The binder covers a mixed surface on a MobA-like NTP transferase domain-containing protein from unclassified Euryarchaeota. Strand and helix side chains form a hydrophobic patch there, bordered by loops that offer backbone groups and polar or charged side chains. The binder is an antibody Fv. Every statement about binding below rests on computed structures and computed outcomes, with no experiment behind it.

Target sequence: MSCTCVILAGGTSFRMKEDKALLFDNVNQLNQRLTDLGFTTVIACGNKNRVDLFDGNCIPDPSDADSLSDVIRFFVNSTEGEIQFFPCDMYLLSAESIQSILNQLPGIPVDHNGREQYTLARTHSGWIPSKQTTLRELFATFPRNDMGEHGIELMNFNHPDQLEVLSKLNR

Starting design: VH: EVQLVESGGGLVQPGGSLRLSCAASGFTDDNYYMHWVRQAPGKGLEWVASIYPAQDLTYYADSVKGRFTISADTSKNTAYLQMNSLRAEDTAVYYCARAYVIDNRPMHYWGQGTLVTVSS VL: DIQMTQSPSSLSASVGDRVTITCRASQSILNLLAWYQQKPGKAPKLLIYSGYKLQSGVPSRFSGSRSGTDFTLTISSLQPEDFATYYCQQTYRGQLTFGQGTKVEIK

Predicted starting complex, target first:
Amino acid sequence: MSCTCVILAGGTSFRMKEDKALLFDNVNQLNQRLTDLGFTTVIACGNKNRVDLFDGNCIPDPSDADSLSDVIRFFVNSTEGEIQFFPCDMYLLSAESIQSILNQLPGIPVDHNGREQYTLARTHSGWIPSKQTTLRELFATFPRNDMGEHGIELMNFNHPDQLEVLSKLNR
Amino acid sequence: EVQLVESGGGLVQPGGSLRLSCAASGFTDDNYYMHWVRQAPGKGLEWVASIYPAQDLTYYADSVKGRFTISADTSKNTAYLQMNSLRAEDTAVYYCARAYVIDNRPMHYWGQGTLVTVSS
Amino acid sequence: DIQMTQSPSSLSASVGDRVTITCRASQSILNLLAWYQQKPGKAPKLLIYSGYKLQSGVPSRFSGSRSGTDFTLTISSLQPEDFATYYCQQTYRGQLTFGQGTKVEIK
Repeated sequence: MSCTCVILAGGTSFRMKEDKALLFDNVNQLNQRLTDLGFTTVIACGNKNRVDLFDGNCIPDPSDADSLSDVIRFFVNSTEGEIQFFPCDMYLLSAESIQSILNQLPGIPVDHNGREQYTLARTHSGWIPSKQTTLRELFATFPRNDMGEHGIELMNFNHPDQLEVLSKLNR
Repeated sequence: EVQLVESGGGLVQPGGSLRLSCAASGFTDDNYYMHWVRQAPGKGLEWVASIYPAQDLTYYADSVKGRFTISADTSKNTAYLQMNSLRAEDTAVYYCARAYVIDNRPMHYWGQGTLVTVSS
Repeated sequence: DIQMTQSPSSLSASVGDRVTITCRASQSILNLLAWYQQKPGKAPKLLIYSGYKLQSGVPSRFSGSRSGTDFTLTISSLQPEDFATYYCQQTYRGQLTFGQGTKVEIK
């Protein structure tokens, strides 16, 4: 049984701010860690002019993709087996939290604040994604996974508390 | 069931041109690279060019940049290598190869090769 | 450009021997390295990709490993049909460079 890891780093194409994918070298460090763990790992890099921004297998979005749901469908339809998605803006991921994410059953993890983290979805082999536009609708039928103590590290950069945490990591 | 077949090789004088074709059959995945790799007689393998047709991204070895052009006609399942300003050192067997993009660029499938001889 | 230094250039071994071939990249390429087998007069055949993954239909006596920028192809018990030239290739970026090849001769 195989699992492919896909890092979603196409920020400017889907209303992400242009430099989140480059902050703290996070995409490259995550890709290195996943690759060292033996996973097939790809970086969904957005526009084709971004294929050289990251160290790894950078795959641009399909030319007709209008949403992150389109990008997710593309990778699901292109890949045999399970997929573990990762966003480019989770800067708190320890080795233990990454391993917990990689060990989850197919589903959507829930963070410490109870928020559903669709960009950390684990898909099952043979899933046929719907044509829904939002991630919530796309993953509506997936089970939700309680991540326990690891839920704190799943918080995104766009929460007000995250600036203080990120300053600590930069020390 | 999957197959790659090269054609278009032959004898050509220095400075001349040739167009190689690589016909693919039995493949159902649109998310792939096509590559050209050459091997001079008695020598090792040398990557020449690659195309990702879904994004029209092309890549060339420094030794052929400006002289060779890779292209694809997806409606014909065919990749091409246009070789201009040929030199004696371009003499080789030219293989086409195909890769799944998700695995990056390893060459999962190869054709049989077509010989290009550049000689007076 | 990323240079791939393959060693040895040739070796002789007996049926049943464990054979190792090494390939060193001039810089980090993660695990993005492929191994190919080529028999005389034939096209190359993919054996290993992503440093360790076995291509479909390849016997399990072939395996790949990595230590930093050093990659190893291992044939655990050499068979008569393994007489061939072996090439590594970085599949990471830029010029998709091949090693110069290792010829394996059966004693």

The prefixes H: and L: mark the binder's heavy and light chains, and target residues have no prefix. Numbering is sequential along each chain rather than by an antibody scheme. Each mutant is made from, and compared with, the template, meaning the best design so far.

## Mutant 1

H:N104K, L:L30F and L:Y92H are introduced together. In the template, H:N104 rests against N57, L:L30 grazes the surface around T35 and D55, and L:Y92 lies against D55 and hydrogen-bonds to it. The combination is predicted to be severely harmful and is discarded. No reliable binding mode emerges, so the damage cannot be traced to one substitution.

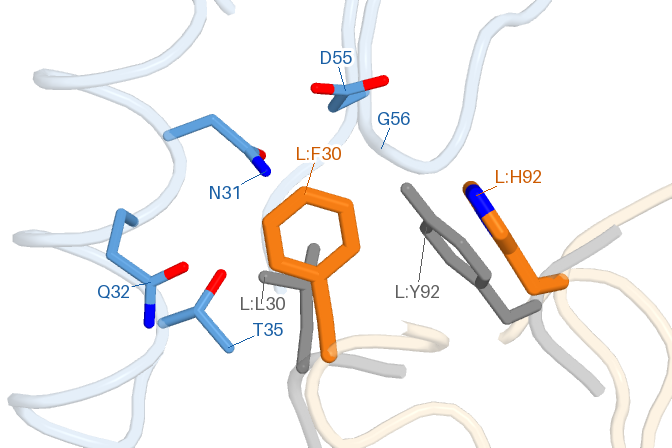
L:L30F and L:Y92H are shown near N31, Q32, T35, D55 and G56, with old side chains gray, new ones orange and target residues blue. Each close-up shows one of several predicted models, with close polar atoms joined by dashes; the discussion ignores those that don't recur across predictions.

## Mutant 2

H:N31S, H:I102Q and H:D103S alter two heavy-chain loops. H:N31 touches F74, H:I102 sits against V42 and F75 with a backbone hydrogen bond to N57, and H:D103 skims T40 and N57. Predicted to be very harmful, the set is dropped. The antibody cannot be placed with confidence, perhaps because a polar glutamine suits the hydrophobic patch poorly.

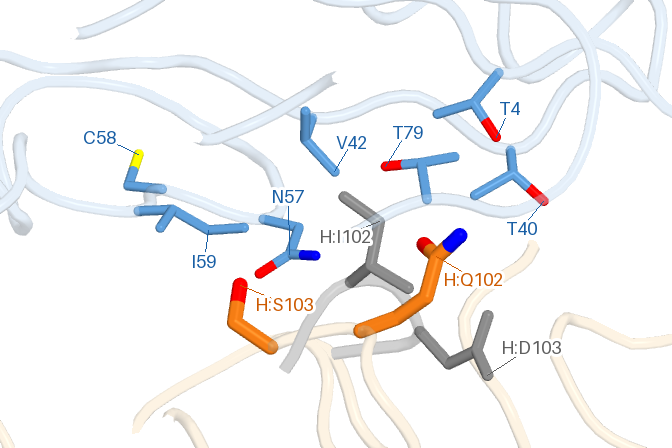
H:I102Q and H:D103S are laid onto the template's pose near T40, V42, N57 and I59.

## Mutant 3

H:L57Y replaces a leucine lying against K48, while L:R93L replaces an arginine that forms a salt bridge with D55 and a hydrogen bond to the F54 backbone. The pair is predicted to be strongly harmful and is not kept. Its placement is uncertain. Leucine can reproduce neither polar interaction of the arginine, although the bulkier tyrosine may also contribute.

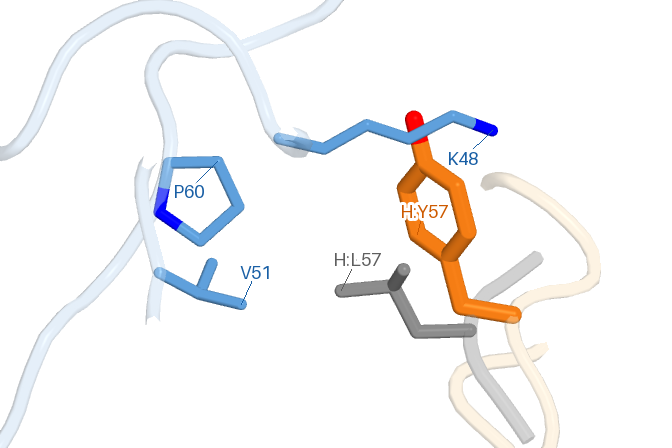
H:L57Y is overlaid on the template's pose beside K48, V51 and P60.

## Mutant 4

L:L30Y and L:L32F put aromatic rings into CDR-L1, where L:L30 makes only glancing contacts and L:L32 has no consistent partner. The change is predicted to be harmful, so the template stands. L:Y30 touches and hydrogen-bonds to D55, and L:F32 covers G56 and N57, but L:R93 loses its salt bridge and H:I102 leaves F75. The new tyrosine may compete with the arginine for D55.

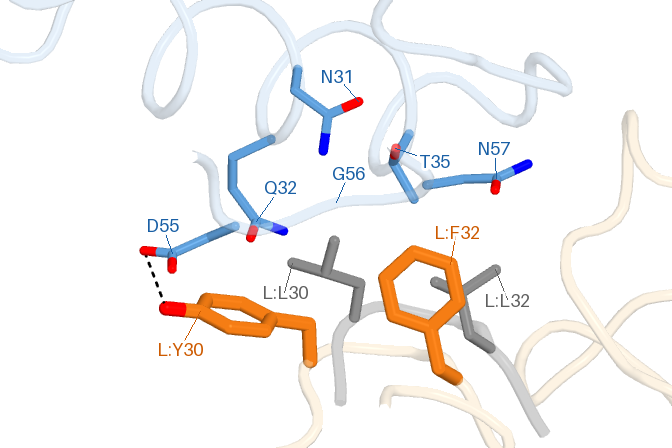
L:L30Y and L:L32F appear with T35, D55, G56 and N57.

## Mutant 5

H:Y52E and L:Y52Q each remove a tyrosine. The heavy-chain ring brushes I59, P60 and F74, and the light-chain ring lies on G38 and hydrogen-bonds to its backbone. This mutant is rejected, as its substitutions are predicted to be highly harmful. No dependable complex is modelled. A charge beside nonpolar residues could be costly, as could the loss of either ring.

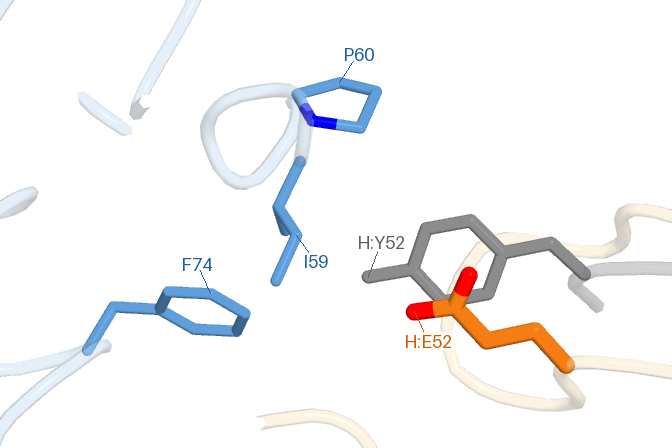
H:Y52E is shown beside I59, P60 and F74.

## Mutant 6

H:Q55E and H:I102L accompany L:Y52S. H:Q55 contacts P60 and makes hydrogen bonds involving backbone with K48 and D61, H:I102 occupies the hydrophobic patch, and L:Y52 covers G38. Together they are predicted to be harmless but no improvement, and the template is retained.

H:E55 trades the D61 backbone for that of S63, H:L102 adds T4, S78 and T79 to V42 and F75, and H:Y33 meets I59. However, the G38 contacts disappear, as do the backbone bonds from H:101 and H:102 to N57. Gains and losses plausibly cancel.

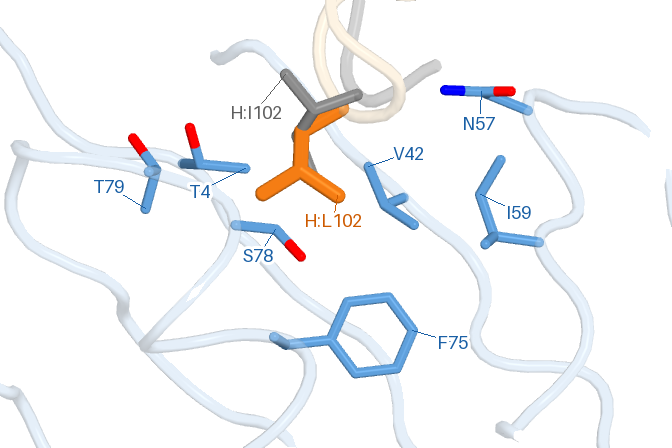
H:I102L is drawn among T4, V42, N57, F75, S78 and T79.

## Mutant 7

H:N104D, L:Y52G and L:R93L replace residues that contact N57, G38 and the F54–D55 pair, respectively. The prediction is that they are severely harmful, and none is carried forward. Without a credible bound arrangement the cause is unclear, though the recurrence of L:R93L from mutant 3 suggests that the arginine matters.

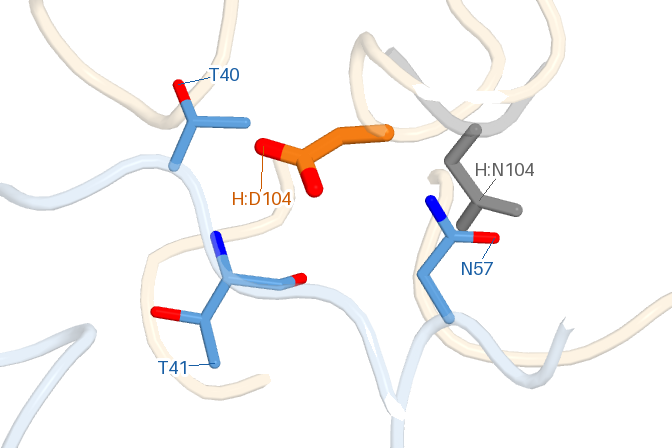
H:N104D is shown with T40, T41 and N57.

## Mutant 8

H:I102M alone changes the CDR-H3 residue that lies against V42 and F75 and shares a backbone hydrogen bond with N57. It is predicted to be helpful, and this mutant becomes the template. Methionine keeps both hydrophobic partners and reaches S78, although the N57 bond is lost. Its longer, unbranched side chain probably follows the shape of the patch more easily.

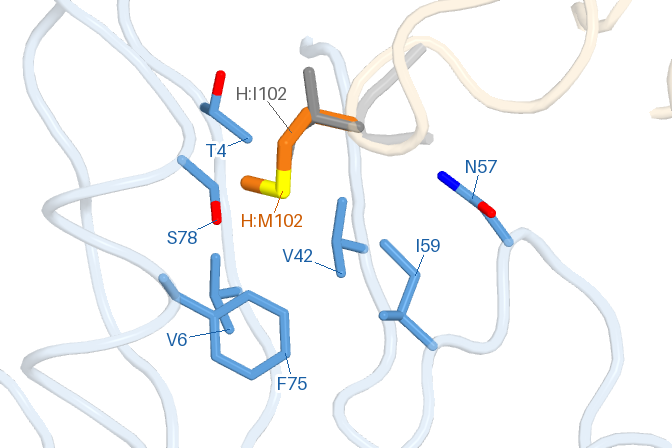
H:I102M is drawn among V42, N57, I59, F75 and S78.

## Mutant 9

H:Q55E returns with L:L32M and L:Y92F. Beforehand, H:Q55 engages K48, P60 and D61, L:L32 lacks a stable contact, and L:Y92 hydrogen-bonds to D55. The trio is predicted to be helpful and joins H:M102 in the template.

H:E55 keeps K48 and P60, touches P62 and S63, and exchanges the D61 bond for bonds to the backbone and side chain of S63. L:M32 settles on G56 and N57, while L:F92 stays against D55 without a hydrogen bond. Elsewhere H:N31 gains S78, but packing loosens between H:L57 and K48, H:N104 and N57, and L:Y52 and G38. The benefit may come from glutamate accepting hydrogen bonds or from methionine filling a gap, but neither effect is isolated.

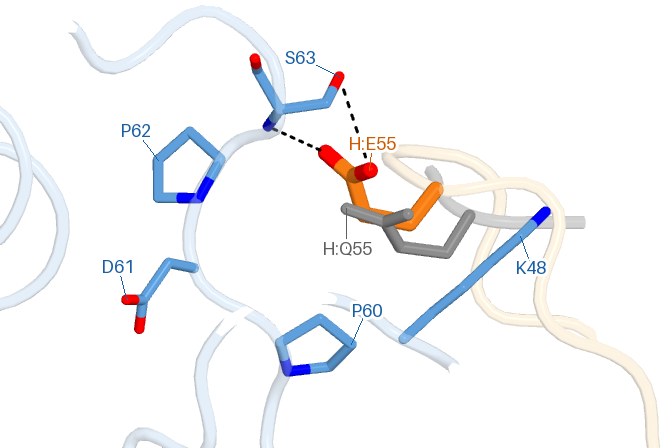
H:Q55E appears beside K48, P60, D61, P62 and S63.

## Mutant 10

H:L57Y and H:Y59W enlarge two CDR-H2 residues, and H:M102S shortens the methionine. H:L57 now rests on V51 and P60, H:Y59 just reaches V51, and H:M102 covers V42, F75 and S78. These substitutions are predicted to be very harmful and are set aside. No trustworthy pose results. Serine is probably too small and polar for the patch, and the larger rings may add crowding.

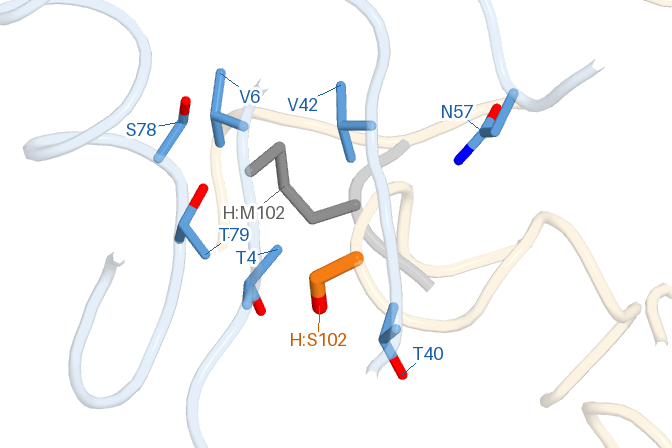
H:M102S is shown near T4, V6, V42, S78 and T79.

## Mutant 11

H:V101Q, H:M102V and H:N104S all fall in CDR-H3. H:V101 contacts I59 and has a backbone bond with N57, H:M102 fills the patch, and H:N104 grazes T40, T41 and N57. A strongly harmful effect is predicted, leaving the template unchanged. The bound geometry is unresolved, but a polar residue at H:101 and a shorter one at H:102 would be expected to weaken hydrophobic packing.

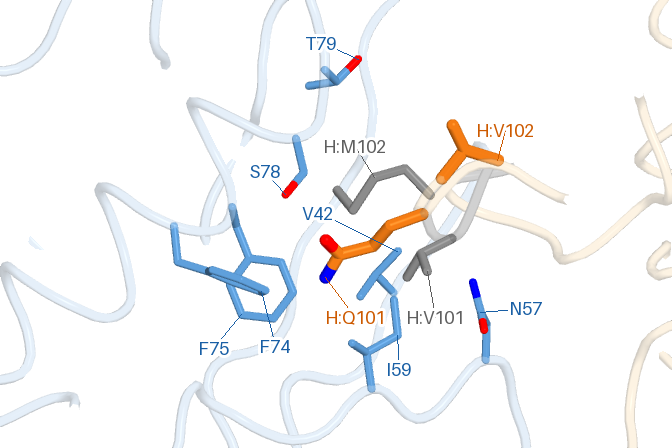
H:V101Q and H:M102V are superimposed on the template's pose near V42, I59, F74 and F75.

## Mutant 12

H:D103T replaces an aspartate that has no persistent contact with the target. This single substitution is predicted to be harmful and is not adopted. Threonine brushes T40, H:M102 gains T4 and T79, and L:N31 bonds to the F39 backbone, while H:L57 loses V51. These contacts do not explain the result; the aspartate may help shape the loop.

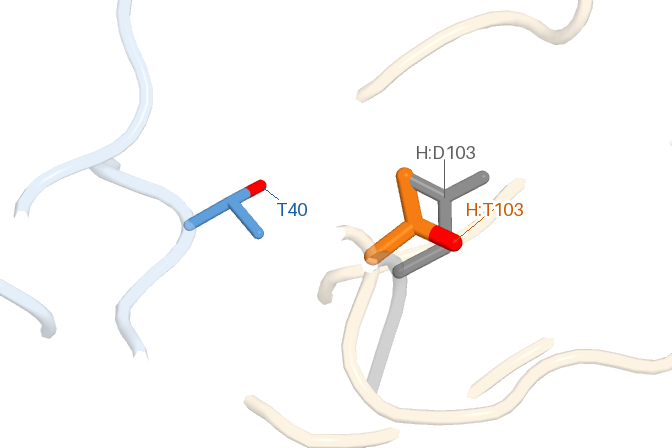
H:D103T is drawn beside T40.

## Mutant 13

H:N104Q is combined with L:N31F and L:S50K. H:N104 lightly touches T40, T41 and N57, L:N31 lies against T35, and L:S50 skims T40. The group is predicted to be harmful, so the template stays. H:Q104 meets N57 and L:F31 keeps T35, while L:K50 contacts T40 and hydrogen-bonds to it as L:K53 loses its own bond there. The new lysine may merely displace an existing partner while bringing like charges together.

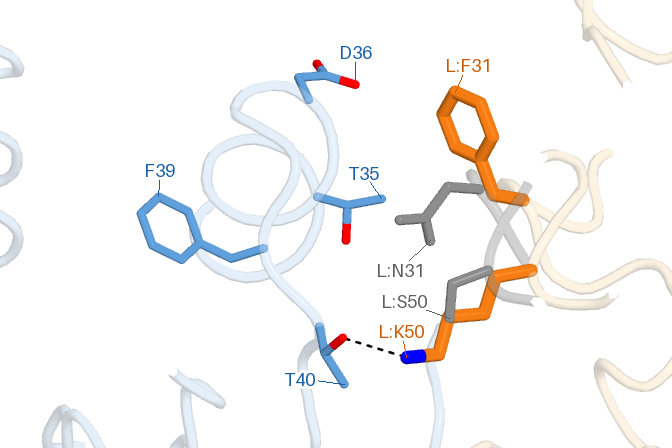
L:N31F and L:S50K appear with T35, D36, F39 and T40.

## Mutant 14

H:V101I and H:R105K alter a valine that engages N57 and I59 and an arginine in marginal contact with G56 and N57. The pair is predicted to be helpful, and both enter the template.

H:I101 keeps the valine's contacts and extends to F74, whereas H:K105 has no regular partner. Packing returns between H:L57 and K48 and between L:Y52 and G38, although H:N31 loses S78 and H:E55 loses P62. Isoleucine's extra carbon plausibly improves hydrophobic coverage, but the lysine may share the credit.

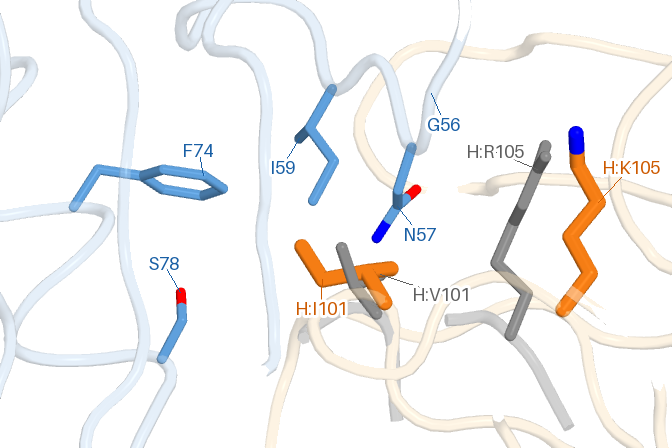
H:V101I and H:R105K are shown with G56, N57, I59, F74 and S78.

## The resulting interface

Mutant 14 is the best design overall and is predicted to be far better than the start, with a confidently modelled interface. It carries H:Q55E, H:V101I, H:I102M, H:R105K, L:L32M and L:Y92F.

Final design: VH: EVQLVESGGGLVQPGGSLRLSCAASGFTDDNYYMHWVRQAPGKGLEWVASIYPAEDLTYYADSVKGRFTISADTSKNTAYLQMNSLRAEDTAVYYCARAYIMDNKPMHYWGQGTLVTVSS VL: DIQMTQSPSSLSASVGDRVTITCRASQSILNMLAWYQQKPGKAPKLLIYSGYKLQSGVPSRFSGSRSGTDFTLTISSLQPEDFATYYCQQTFRGQLTFGQGTKVEIK

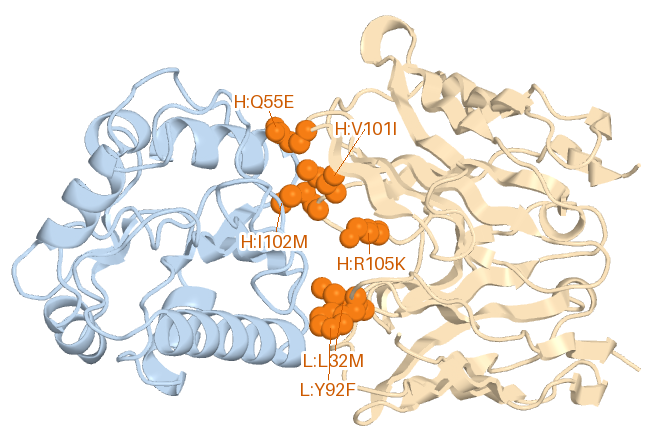
The whole final complex shows the target in pale blue and the binder in pale orange, with side chains that differ from the start as orange spheres.

The predictions favor a hydrophobic CDR-H3, with methionine at H:102 against V42, F75 and S78, and isoleucine at H:101 against I59 and F74, its backbone bond to N57 intact. Only the methionine's benefit is established by a single substitution. Around this core, they favor glutamate at H:55 beside P60 and S63, leucine at H:57 on K48 and P60, methionine at L:32 over G56 and N57, and phenylalanine at L:92 against D55. Basic side chains complete the interface, with L:R93 paired to D55, L:R66 to D36 and L:K53 bonded to T40. L:Y52 covers G38, though one combination tolerates its loss.

The same predictions argue against small or polar residues at H:102, removal of L:R93, and new side chains that compete for D55 or T40, although this evidence comes from combined substitutions. They also favor keeping aspartate at H:103, despite its lack of a lasting contact. On this surface, an added contact appears worthwhile only when it outweighs whatever it displaces.